Side-chain swaps in a minibinder against an Aeromicrobium DUF192 protein

The target is a DUF192 domain-containing protein from Aeromicrobium.

Target sequence: MTRLIVDGRDVAPVEIADTARSRRRGLLGRDGIDGALWLRPCRHVHGLRMRFDLDIAHVTRSGHVIAVDVLRRNRLGSFQRGTASIIEAERGAFEQWGLVAGSHVAAEPAS

Starting binder: QEEEFSDELLDKLFAIAKKVAKEAFENNDKDFLKIAKKYFKKYSKSEQKKFAKFFEFKQRQFEENGGDNDPEDFLFGRQ

Folding the sequences together gives this model.
């Protein structure tokens, strides 16, 4: 099981969406997620037809979090200069994990 | 954040997107915004503005990432 690492801390499970189909789908059709979905590559997302609100992190190629935001259902997302991938989670999850702008993130196998 | 798309507005938007995807595929035309504007005129100015924001968003996604081979899958997807 792949784990989300935030500033060296294992905080949650993470699903990797690295195929075209998985990135297009994202979390559509779900009522929630345990942990996060990491879409890579991905520069922009929208919340149209989502069933729940999301925390969104904009991540560089090196794993640096440049911005975090809330993407409410049925809204378009923001563009950020430098985004290479996006992490999504249920609204409120990033606060629980300490995931903020300036954080470093990685995906690692469970130990 | 942008103003929320109502469920009614989303139904209209995705009906337009289906027509855009068909025309884009048939004509091998990736200018989704140009195609979409043909279908806006019967809607209110406020609706047209929101539709335009969506297709501008998708056009930028396409230009930055190259999209994929299926215009319908691209236009209906999260990204």
């Amino acid at each position: 099981m792949t784990r989300l690492i935030v500033d060296g801390r294992d905080v949650a499970p993470v699903e990797i969406a690295d195929t075209a189909r998985s990135r297009r789908r994202g979390l559509l059709g779900r009522d929630g997620i345990d942990g996060a979905l990491w879409l890579r590559p991905c520069r922009h997302v929208h919340g149209l037809r989502m069933r729940f609100d999301l925390d969104i992190a904009h991540v560089t190629r090196s794993g640096h979090v440049i911005a975090v935001d809330v993407l409410r259902r049925n809204r378009l997302g923001s563009f950020q200069r430098g985004t290479a991938s996006i992490i999504e989670a249920e609204r409120g999850a990033f606060e629980q994990w300490g995931l903020v702008a300036g954080s470093h993130v990685a995906a690692e196998p469970a130990s | 954040q942008e103003e929320e798309f109502s469920d009614e507005l989303l139904d209209k938007l995705f009906a337009i997107a289906k027509k855009v995807a068909k025309e884009a595929f048939e004509n091998n035309d990736k200018d989704f915004l140009k195609i979409a504007k043909k279908y806006f005129k019967k809607y209110s100015k406020s609706e047209q503005k929101k539709f335009a924001k969506f297709f501008e968003f998708k056009q930028r996604q396409f230009e930055e990432n190259g999209g994929d081979n299926d215009p319908e899958d691209f236009l209906f997807g999260r990204q």

All structures here are computer models, and every effect on binding is predicted from them rather than measured.

Step 1. With D73F+G77Y, the modelled interaction gets weaker. Asp73, in the binder's fourth helix, loses its salt bridge to target Arg24, and phenylalanine finds no stable contact. In the following loop, tyrosine gives up Gly77's backbone hydrogen bond to target His46 and only grazes His46 and Arg24. Binder Asp68 also loses its salt bridge to Arg24. The rings seem poor substitutes for these polar contacts, though either swap could be responsible.

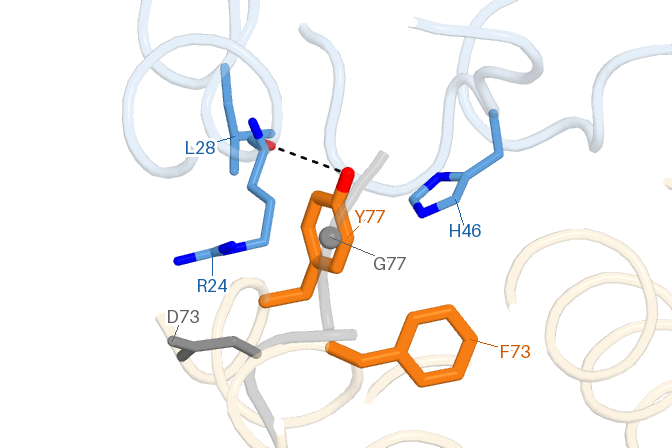
D73F+G77Y near target Arg24, Leu28 and His46, with the old binder laid onto the new pose; old side chains are gray, new ones orange and target residues blue. Each close-up shows one of several predicted models, with close polar atoms joined by dashes; the text counts only contacts that most of the models share.

Step 2. R78L is disfavored by the calculation. Arg78, in the binder's C-terminal loop, lies against target Arg24, Leu28, His46 and Met50, hydrogen-bonds to the backbone of Arg24 and His46, and forms a salt bridge with Glu88. Leucine keeps only a backbone hydrogen bond to His46. It probably lacks the reach and charge this site calls for, and new hydrogen bonds from binder Gln79 do not compensate.

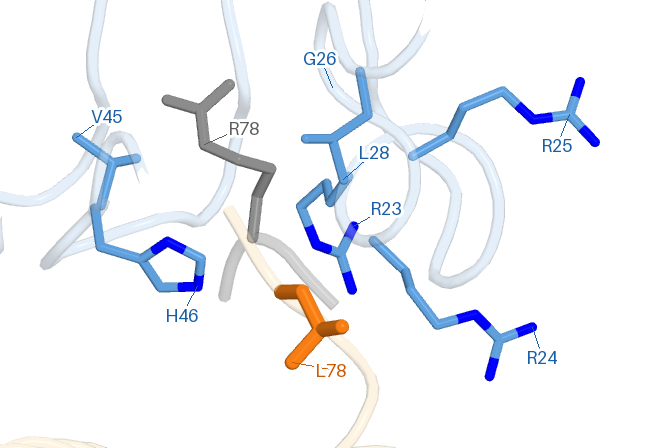
R78L with target Arg23 to Gly26, Leu28, Val45 and His46.

Step 3. F57H makes the modelled interaction much weaker. Phe57, in the binder's third helix, rests on target Val45, His46, Leu76, Gly77 and Phe79. With histidine, the binder cannot be placed reliably, so the new contacts are unknown. A smaller, polar ring is presumably a poor match for this largely nonpolar patch.

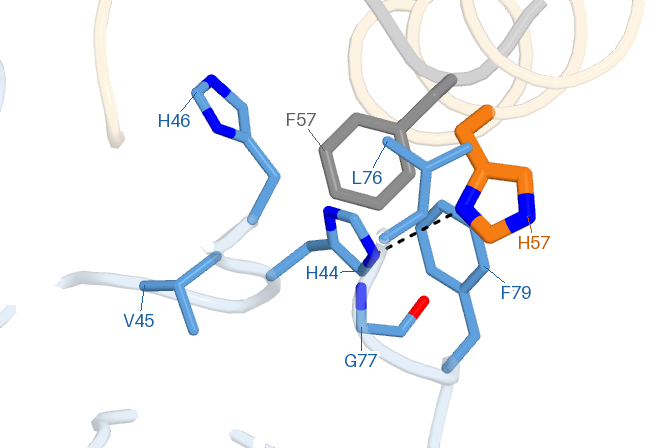
F57H with target His44, Val45, His46, Leu76, Gly77 and Phe79.

Step 4. The calculation strongly disfavors Q1W+Q61W, and the docking is again uncertain. Gln1, at the binder's N-terminus, only brushes target Asp69, Arg72, Arg75 and Leu76, while Gln61, in the third helix, sits against target His44 and hydrogen-bonds to its backbone. Tryptophan may crowd that closer contact, but the effects of the two swaps cannot be separated.

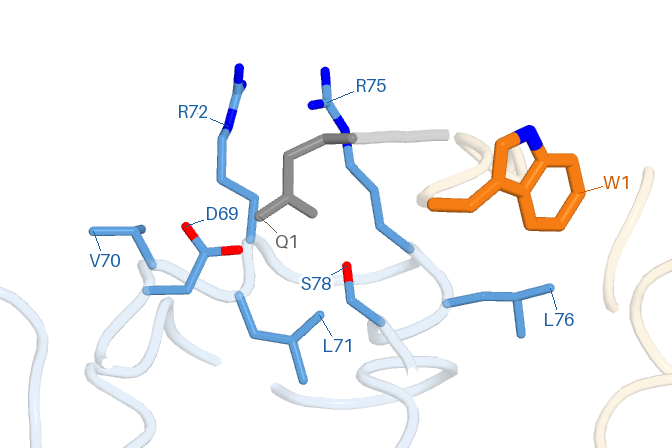
Q1W near target Asp69 to Arg72, Arg75 and Leu76, with the variant laid onto the earlier design's pose.

Step 5. Q61M leaves the modelled interaction essentially unchanged. Methionine stays against target His44 but cannot make glutamine's hydrogen bond to the backbone. That bond therefore appears to contribute little, although a new contact between binder Glu4 and target Arg75 could mask a cost.

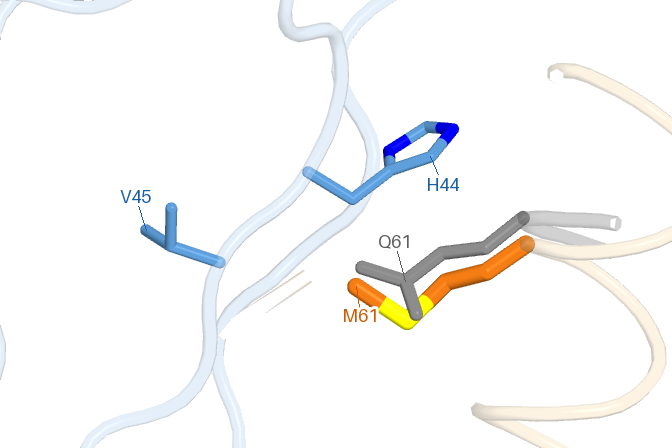
Q61M beside target His44 and Val45.

Step 6. The calculation is indifferent to E64Y. Glu64, late in the binder's third helix, touches and hydrogen-bonds to target His44. Tyrosine lies across both Arg43 and His44, with a backbone hydrogen bond to Arg43 instead. The wider contact may simply offset the lost bond to His44.

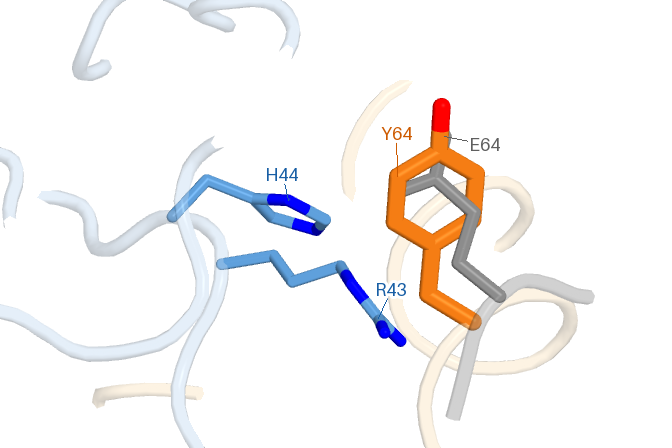
E64Y beside target Arg43 and His44.

Step 7. F5Y+F32L is neither favored nor disfavored. In the binder's N-terminal loop, Tyr5 reproduces Phe5's packing against target Leu48, Asn74 and Leu76 and its backbone hydrogen bonds to Asn74, as expected when the ring is retained. Position 32, in the second helix, has no lasting target contact with either side chain. The starting design remains the current lead.

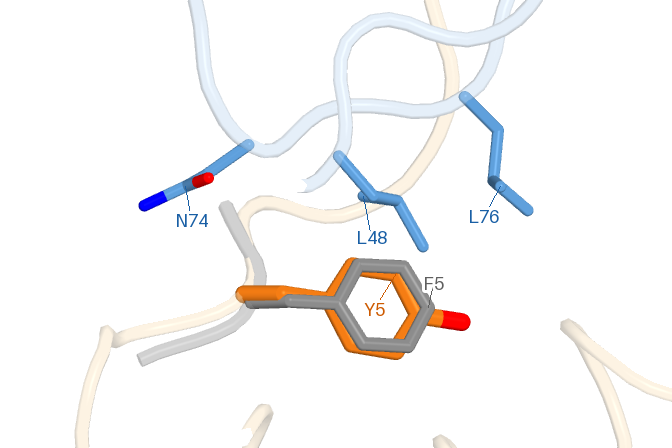
F5Y among target Leu48, Asn74 and Leu76.

Step 8. With Q61S, the modelled interaction gets stronger, and this variant becomes the current lead. Serine still touches target His44, but hydrogen-bonds to its side chain where glutamine reached its backbone. Since the long methionine changed little, a short polar residue may fit more comfortably here. The gain comes despite binder Asp68 losing its salt bridge to target Arg24.

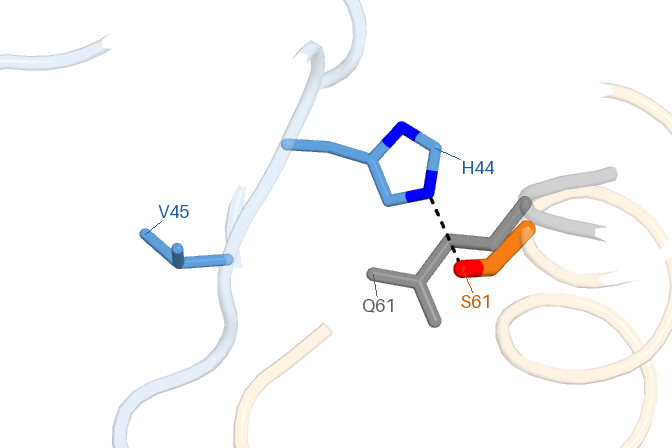
Q61S beside target His44 and Val45.

Step 9. F14I is strongly disfavored by the calculation. In the current lead, Phe14 of the binder's first helix lies against target Arg49, which isoleucine hardly reaches. An aromatic face can pair well with arginine's long chain and flat, charged end, and a shorter branched residue probably cannot replace it.

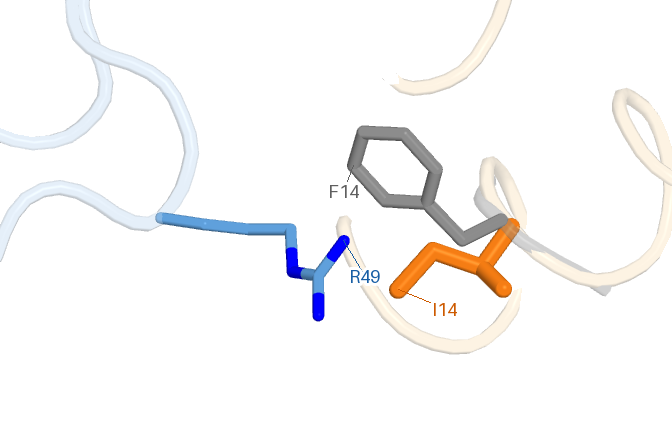
F14I beside target Arg49.

Step 10. After D7F+R78A, the modelled interaction is much weaker, and no dependable binding position emerges. Asp7, in the binder's first helix, has only a glancing contact with target Asn74. Alanine at 78 removes the side chain that spans target Leu28, Met50 and Glu88. Step 2 makes this the likelier cause, though D7F may contribute.

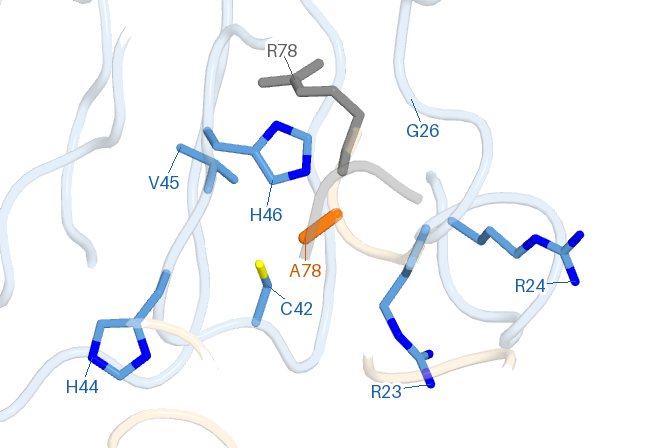
R78A with target Arg23, Arg24, Gly26, Cys42 and His44 to His46.

Step 11. N65D makes no clear difference to the modelled interaction. Asn65, toward the end of the binder's third helix, skims target His44, and aspartate skims Arg43 instead. The added negative charge forms no salt bridge, which suggests it is too peripheral to matter.

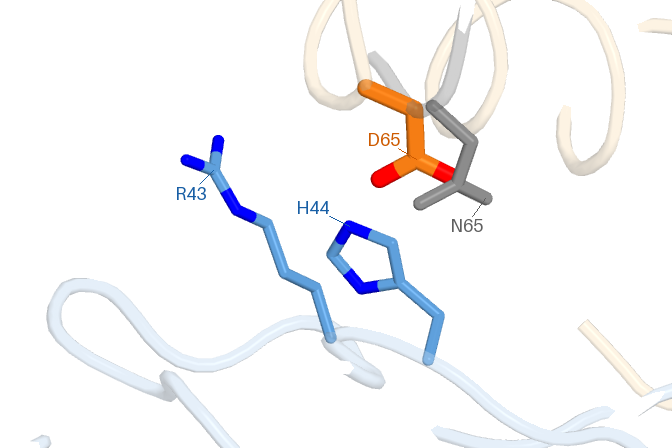
N65D near target Arg43 and His44.

Step 12. R60H+D73Q comes out about level with the current lead in the calculation. His60, in the binder's third helix, maintains Arg60's contact with target Phe79. Gln73 touches and hydrogen-bonds to target Arg24, which Asp73 only grazes in this lead. Salt bridges also appear from binder Glu64 to target Arg43 and from binder Asp68 to Arg24. The contacts do not reveal why these additions bring no net gain.

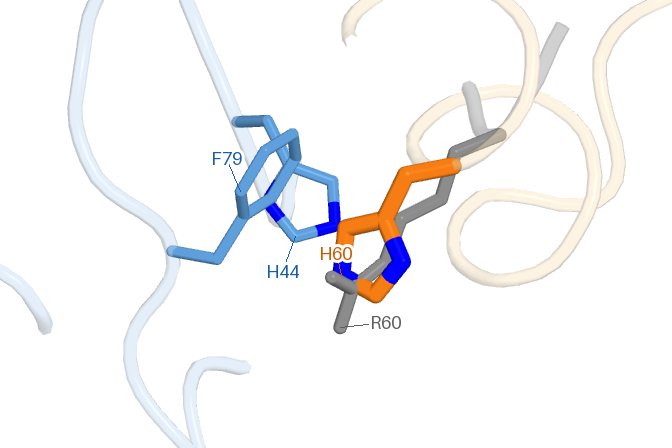
R60H near target His44 and Phe79.

Step 13. The modelled interaction gets much weaker with R78S. Serine preserves the backbone-to-backbone hydrogen bonds with target Arg24 and His46 and adds a bond to the backbone of Arg23. However, arginine's packing and its salt bridge to target Glu88 disappear, and new salt bridges elsewhere do not rescue the design. Together with R78L, this points to the arginine side chain itself as the valuable feature.

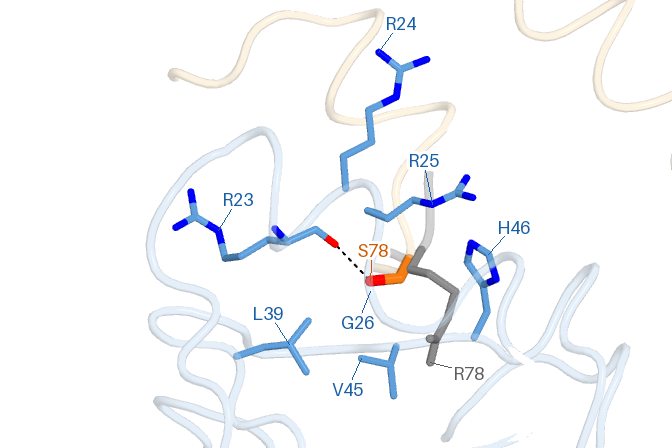
R78S with target Arg23 to Gly26, Leu39, Val45 and His46.

Step 14. E2Q is favored by the calculation and joins Q61S in the current lead. Glu2, in the binder's N-terminal loop, rests on target Leu76. Glutamine moves against Arg75, with a backbone hydrogen bond to it, and also bonds to the backbone of target Val70. Unlike glutamate, its amide can donate a hydrogen bond to a backbone carbonyl, which may help. Elsewhere, binder Asn65 meets target Arg43, while binder Ser61 eases away from His44.

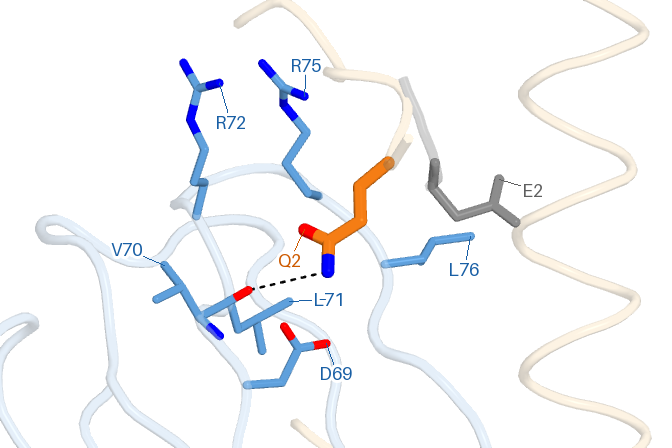
E2Q near target Asp69 to Arg72, Arg75 and Leu76.

Step 15. R60Q+S61Q leaves the modelled interaction much weaker. Gln60 still touches target Phe79, and Gln61 regains its packing and hydrogen bond to the backbone of target His44, where serine now makes only slight contact. These contacts do not account for the drop. Undoing the swap from step 8 plausibly costs something, but the share due to R60Q is unknown.

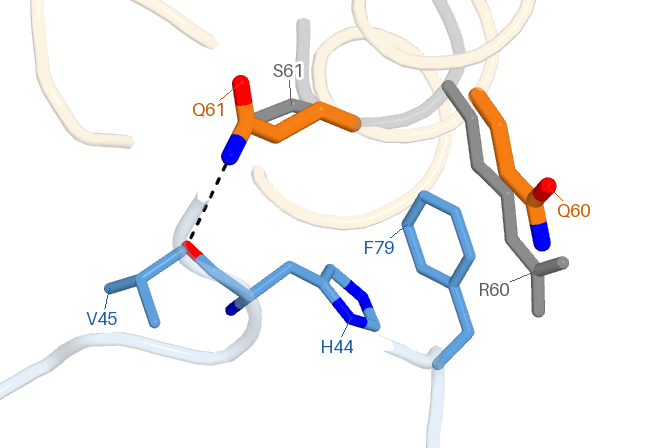
R60Q+S61Q near target His44, Val45 and Phe79.

Step 16. With E64D, the modelled interaction holds roughly steady. The shorter acid keeps the hydrogen bond to target His44, packs against His44 and Arg43, and forms a salt bridge with Arg43. Binder Asn65 loses its own contact with Arg43, so the gain may be partly an exchange. The swap is not kept at this step.

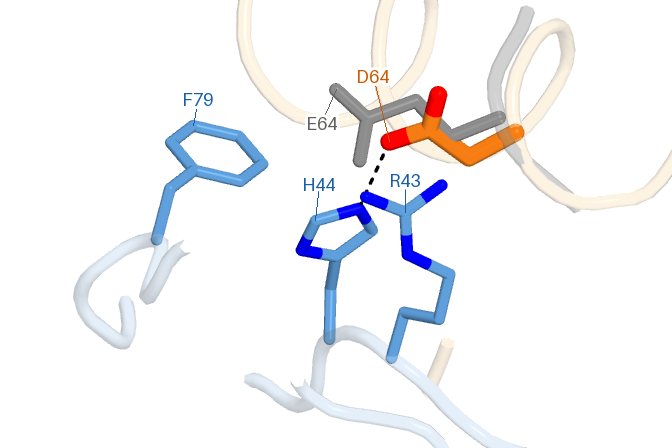
E64D with target Arg43, His44 and Phe79.

Step 17. The calculation favors F5Y+E64D, and both swaps enter the current lead. Tyr5 keeps the ring against target Leu48 and Leu76 and adds backbone hydrogen bonding to Asn74. Asp64 retains its bond to target His44 and gains packing on Arg43 and His44, this time without the salt bridge. Binder Gln2 exchanges its bond to target Val70 for contact with Leu76. E64D alone changed little, as did F5Y+F32L on the starting design, so the benefit may depend on the combination or on the earlier swaps.

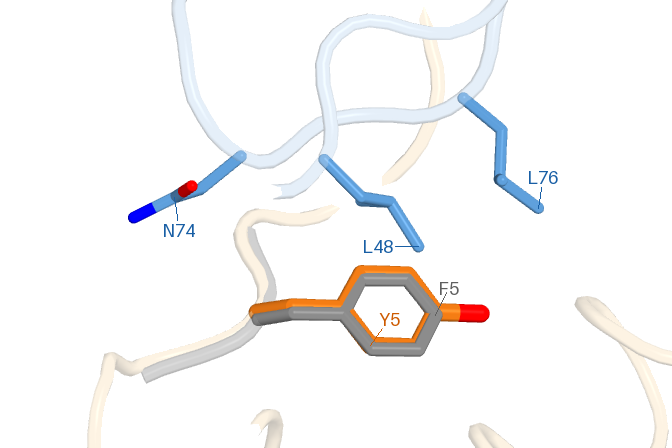
F5Y among target Leu48, Asn74 and Leu76.

The best design overall carries E2Q+F5Y+Q61S+E64D. Its modelled interaction is much stronger than that of the starting binder, and its interface is predicted with confidence.

Final binder: QQEEYSDELLDKLFAIAKKVAKEAFENNDKDFLKIAKKYFKKYSKSEQKKFAKFFEFKQRSFEDNGGDNDPEDFLFGRQ

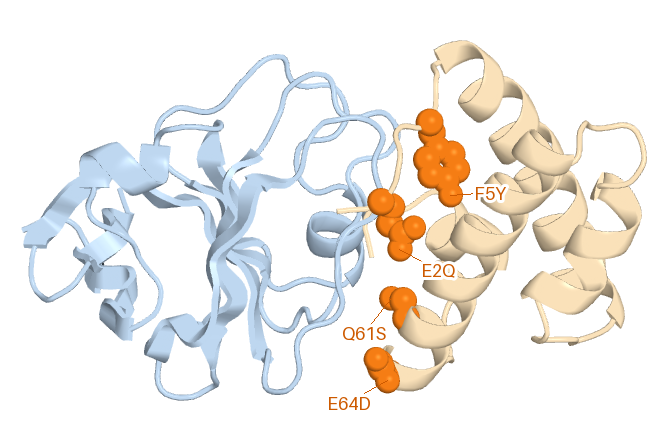
The final complex, with the target pale blue, the binder pale orange and the side chains that differ from the start as orange spheres.

Against this target, the predictions favor keeping three binder anchors. Arg78 supplies a long, positive side chain that runs past target Leu28 and Met50 to Glu88. Phe57 places a nonpolar ring on the patch around target Val45, Leu76 and Phe79, and Phe14 sets an aromatic face against target Arg49. Shortening the arginine, making the ring at 57 polar or replacing the ring at 14 with isoleucine is disfavored.

Around these anchors, the predictions favor a small polar residue at binder position 61 beside target His44, and a neutral amide at 2 near target Arg75 and Leu76. Tyrosine at 5, over target Leu48 and Leu76, is favored together with aspartate at 64, though positions 64 and 65 tolerate some variety. Bulky aromatics introduced at 73 and 77, or at 1 and 61, are disfavored as pairs, as is glutamine at both 60 and 61. Extra hydrogen bonds or salt bridges do not by themselves signal stronger predicted binding, and in these models they never make up for a lost anchor.